Side-chain replacements in a nanobody directed at octopus profilin

The site on octopus profilin poses a problem of mixed chemistry. A helical stretch presents nonpolar and aromatic side chains alongside a lysine, while nearby loops carry both positive and negative charge. A binder has to cover the first kind of surface while accommodating groups that are costly to strip of water. All structures and binding outcomes described here are computed predictions, not measurements.

Target sequence: MHDIVFVPIGYLTKTVAWKKWLHHVVKKLRNWELKEGAIVCKNGNVIAVSHQFHINMNEFKEIICCFVYQDVEMVSLMGITYCIKSISDSQLVAFNGKHYLIVSQTESMFIFFKCTTRLKSILVADWLKKTAQKIQERHY

Starting nanobody sequence: EVQLVESGGGVVQPGGSLRLSCVASRIISDLSFYAWYRQTPGNQRDWLATILDPSDIKYADSVKGRFTVSRDNAKNTVYLQMNSLRPEDTALYYCRDVIYLYWGQGTLVTVSS

Residues are numbered sequentially along each chain, not by an antibody scheme. In the starting model, the binder's CDR1, CDR2 and framework residue W47 meet the target's helical stretch from M57 to Y69, while CDR3 reaches target K42, V68, Q105 and E107. Each variant is made from, and compared with, the best design so far, called the parent.

The I99V replacement in CDR3 increases the binder's predicted affinity for the target. Like isoleucine, valine rests against target K42 and makes a backbone hydrogen bond to it, but it also meets target I64. The shorter branched side chain may let the loop settle closer to the helix. This variant becomes the parent.

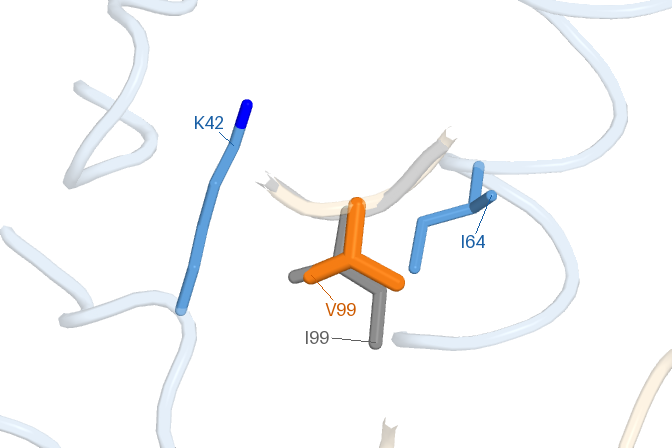
Binder I99V is shown with target K42 and I64, with the old side chain in gray, the new one in orange and target residues in blue. Here and below, any dashes link polar atoms that lie close in one sampled model; the description keeps to bonds found in a majority of the models.

With K58F in CDR2 and L101D in CDR3, binding is expected to be far worse than the parent's. Binder K58 lies against target Y69, and L101 against target Q105 and E107, but the variant cannot be placed reliably. An aspartate near E107 could be repelled, although the effects of the two replacements cannot be separated.

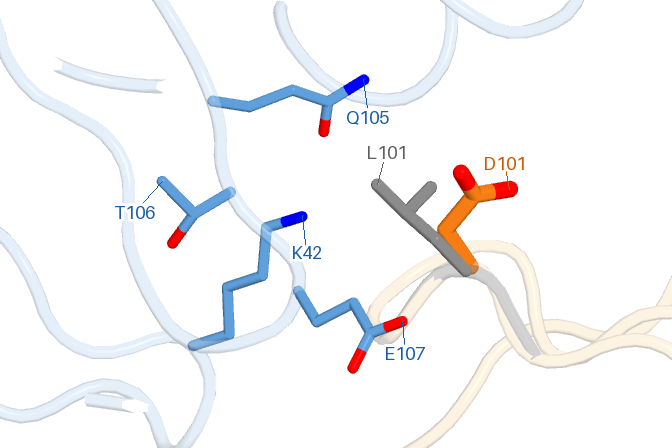
Binder L101D is overlaid on the parent's pose beside target K42, Q105, T106 and E107.

Modelled binding after F33G in CDR1 and Y100S in CDR3 is much weaker than that of the parent. The binder's F33 ring covers target K61 and I64, and its Y100 leans on target K42. With both rings gone, no dependable complex emerges. Lost nonpolar surface is a plausible cause, at either position or both.

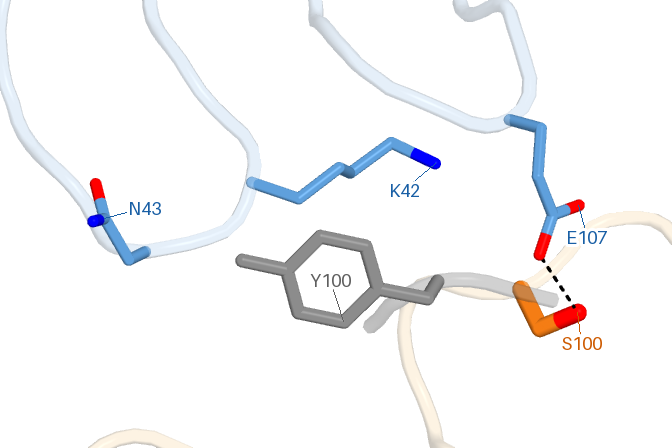
Binder Y100S is shown with target K42, N43 and E107.

V98W in CDR3 counts as a large predicted loss. The parent's valine fits against target I64 and V68, whereas the tryptophan variant has no well-defined binding geometry. Both side chains are hydrophobic, which suggests that the indole is too bulky for this part of the helix.

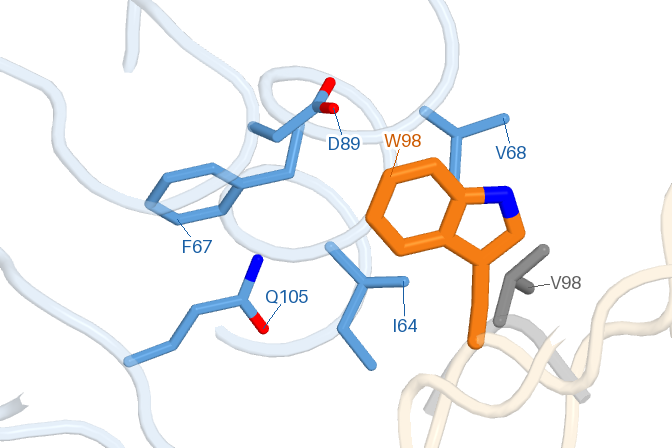
Binder V98W is shown with target I64, F67, V68, D89 and Q105.

The Y100M replacement in CDR3 decreases computed affinity. Tyrosine lies along target K42, while methionine only grazes K42 and E107, and binder T50 also loses its contact with target Y69. The flexible thioether seems to be a poorer partner than the ring for the lysine's aliphatic stem.

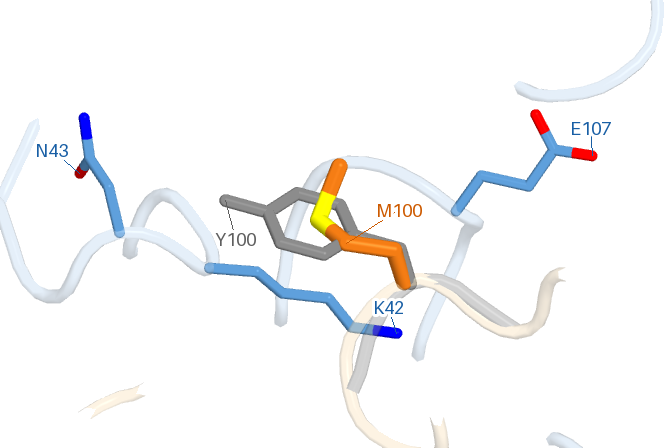
Binder Y100M is shown with target K42, N43 and E107.

With K58R in CDR2 and Y100R in CDR3, binding is expected to be better than the parent's. Binder R58 keeps the contact with target Y69 and adds a salt bridge to target D71. Binder R100 gives up the tyrosine's packing and merely brushes target K42, N43 and E107. The new ion pair is an attractive explanation, but it does not persist in later models and neither replacement is tested alone. Both are carried forward.

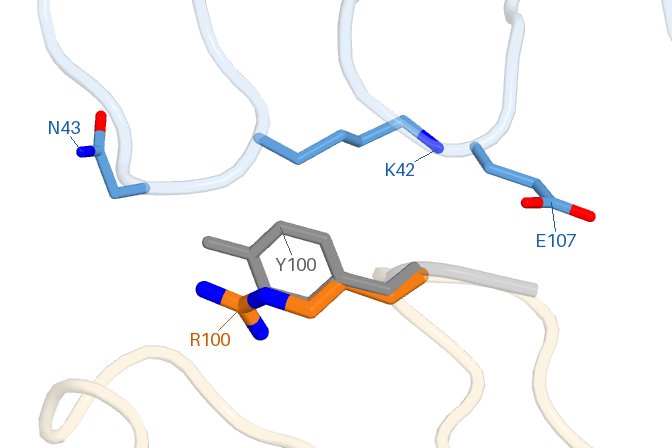
Binder Y100R is shown with target K42, N43 and E107.

Predicted binding after F33D in CDR1 and Y102I in CDR3 falls far below that of the parent. Binder F33 now sits against target F60, K61 and I64, while Y102 makes only a glancing contact with target E107. The variant's placement is uncertain. A carboxylate in a nonpolar patch is the likelier culprit, though Y102I may contribute.

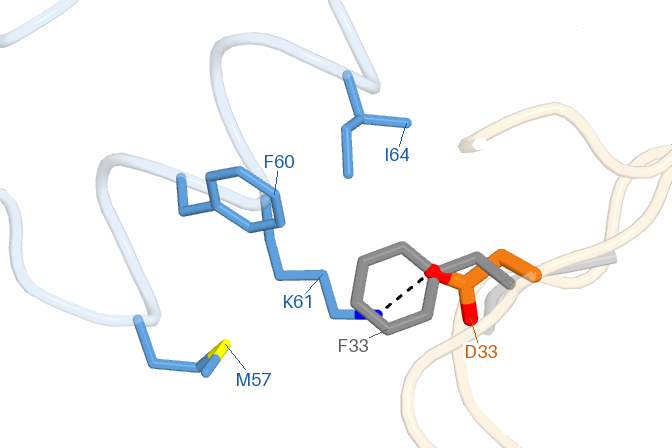
Binder F33D is shown with target M57, F60, K61 and I64.

F33E alone amounts to a major setback for predicted binding. The ring's contacts with target F60, K61 and I64 give way to a complex that cannot be modelled with confidence. The nearby lysine does not rescue the acid, which suggests that this position relies on the hydrocarbon portion of K61 more than on its charge.

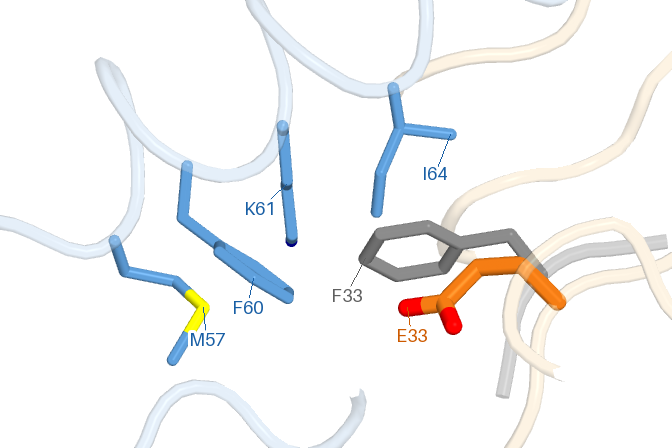
Binder F33E is shown with target M57, F60, K61 and I64.

The V98I replacement in CDR3 raises predicted affinity. In the current parent the valine contacts only target V68, whereas isoleucine spans I64 and V68. Elsewhere, binder T50 gains a hydrogen bond to target Y69, and binder D56 recovers the salt bridge to target K61 seen in the starting model. One extra carbon appears to fill a space that tryptophan overfills. This variant becomes the parent.

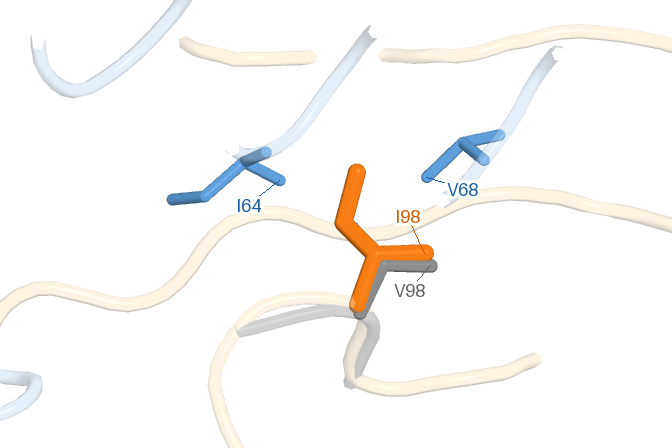
Binder V98I is shown with target I64 and V68.

With L31N in CDR1 and L52F in CDR2, binding is expected to be much poorer than the parent's. Binder L31 covers target M57 and F60, and L52 covers target K61 and C65, but the variant finds no convincing arrangement. Either a polar amide on nonpolar surface or a rigid ring in a leucine's space could be responsible.

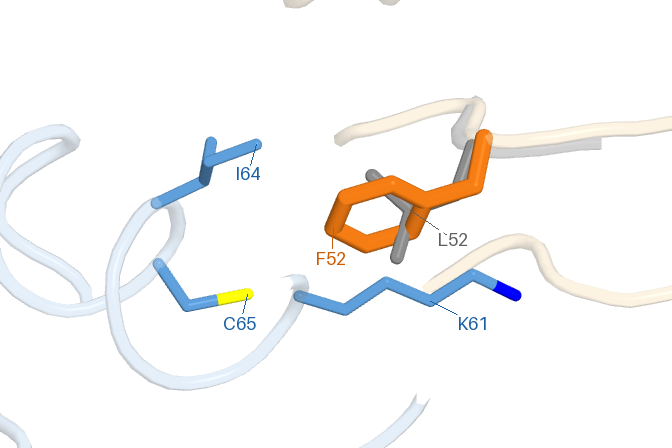
Binder L52F is shown with target K61, I64 and C65.

Computed binding after R58Y in CDR2 and L101H in CDR3 is far worse than that of the parent. Binder R58 rests on target Y69 and L101 on target Q105, and the variant's model is too uncertain to show what replaces these contacts. As before, an aromatic residue at 58 accompanies the loss of leucine at 101, so the cause stays unresolved.

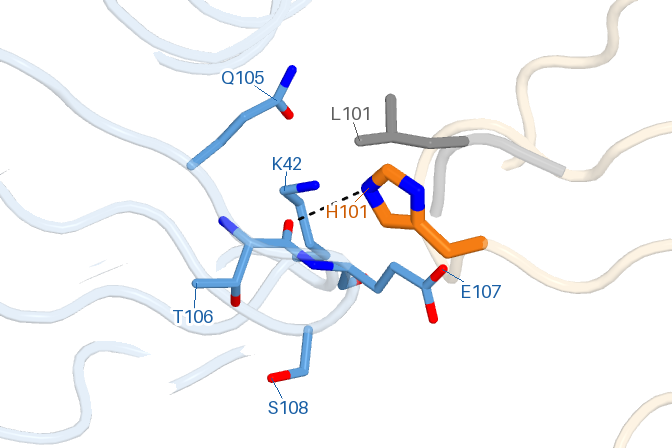
Binder L101H is shown with target K42, Q105, T106, E107 and S108.

L101R on its own rates as a large loss in predicted binding. Arginine keeps the leucine's contact with target Q105 but brings a positive charge close to target K42. Repulsion probably adds to the cost of giving up a compact nonpolar side chain, a loss shared with the aspartate and histidine variants.

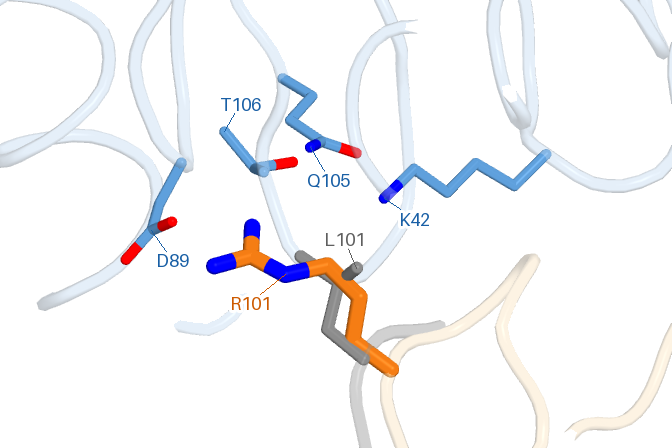
Binder L101R is shown with target K42, D89, Q105 and T106.

The I28N replacement in CDR1 leaves predicted affinity essentially unchanged. Neither side chain makes a lasting contact with the target, which probably explains why the change in polarity is tolerated. The parent keeps I28.

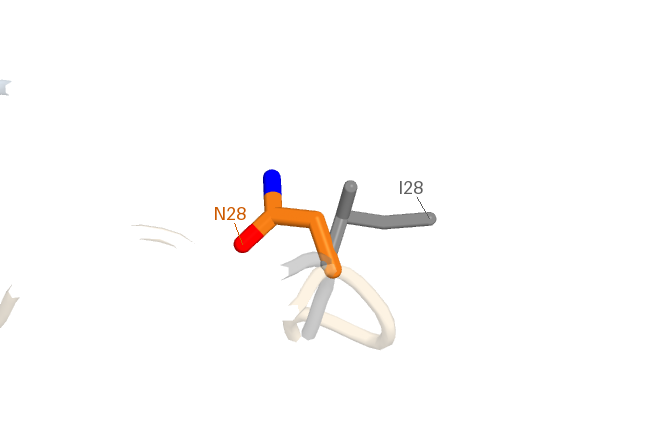
Binder I28N is shown, with no target residue near enough to draw.

With L52S in CDR2, binding is expected to be far weaker than the parent's. Leucine lies across target K61 and C65, and with serine the binder has no reliable position on the target. The small hydroxyl side chain presumably cannot cover the cysteine and the lysine's stem.

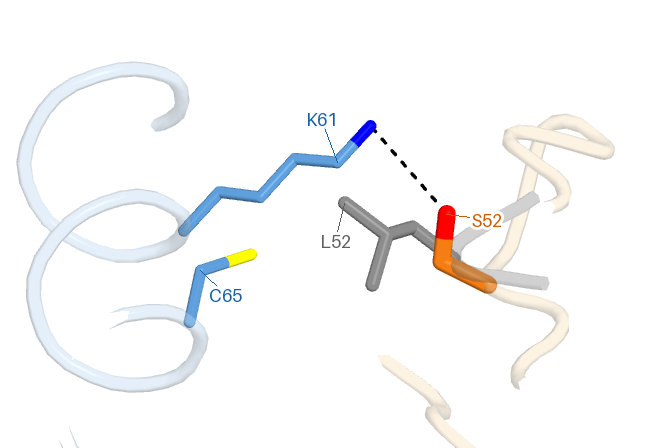
Binder L52S is shown with target K61 and C65.

Modelled binding after L52N is much worse than that of the parent. Asparagine loses the leucine's hold on target K61 and C65 and forms no stable contact in its place. The binder also loses F33 packing with target F60, the T50 hydrogen bond to target Y69 and the D56 salt bridge to target K61. Because asparagine is close to leucine in size, the result suggests that nonpolar character here helps to seat the neighboring residues.

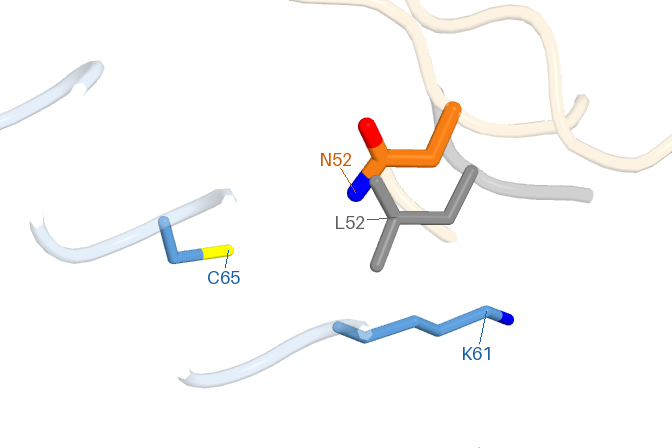
Binder L52N is shown with target K61 and C65.

D30S in CDR1 counts as roughly neutral for predicted binding. Neither aspartate nor serine engages the target consistently, so the charge appears to matter little here. The replacement is not kept.

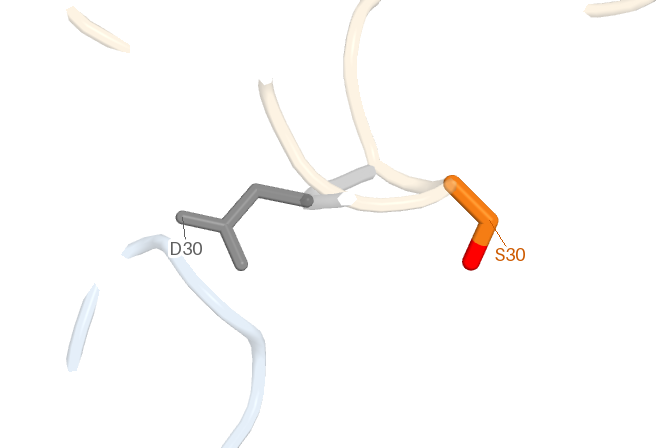
Binder D30S is shown with the parent overlaid on the variant's pose and no target residue near enough to draw.

The best design carries K58R, V98I, I99V and Y100R. Its predicted binding is far better than that of the starting nanobody, and its interface is modelled with moderate confidence.

Final nanobody sequence: EVQLVESGGGVVQPGGSLRLSCVASRIISDLSFYAWYRQTPGNQRDWLATILDPSDIRYADSVKGRFTVSRDNAKNTVYLQMNSLRPEDTALYYCRDIVRLYWGQGTLVTVSS

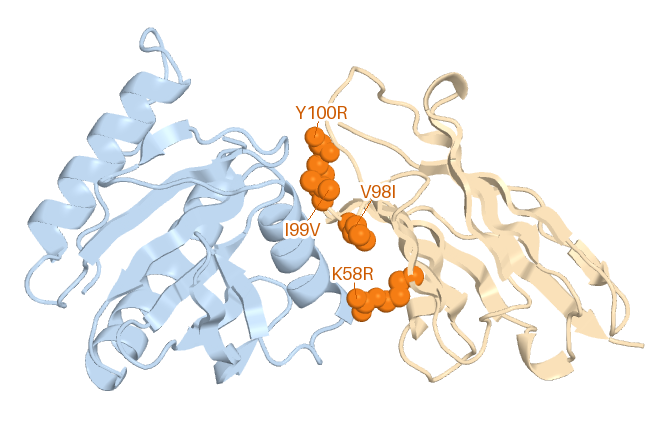
The whole final complex is shown with the target in pale blue, the binder in pale orange and side chains that differ from the start as orange spheres.

The predictions favor a binder that covers the target's helix with nonpolar side chains of closely matched size. Binder F33 lies over target F60, K61 and I64, and L52 over target K61 and C65. In CDR3, branched aliphatic residues are preferred, with I98 against target I64 and V68, and V99 against target I64 and K42, where it also makes a backbone hydrogen bond. Leucine is the best residue tried at binder 101, beside target Q105. Binder L31 on target M57 and F60, and W47 on target Y69, extend this surface, though neither is tested alone.

Polar contacts surround that core: binder D53 and D56 pair with target K61, and T50 hydrogen bonds to target Y69. Arginines at binder 58 and 100 are favored as a pair, and positions 28 and 30 tolerate the polar replacements tried. The predictions argue against an acid at binder 33, a small polar residue at 52, a bulky ring at 98, methionine at 100, and a positive charge at 101, close to target K42.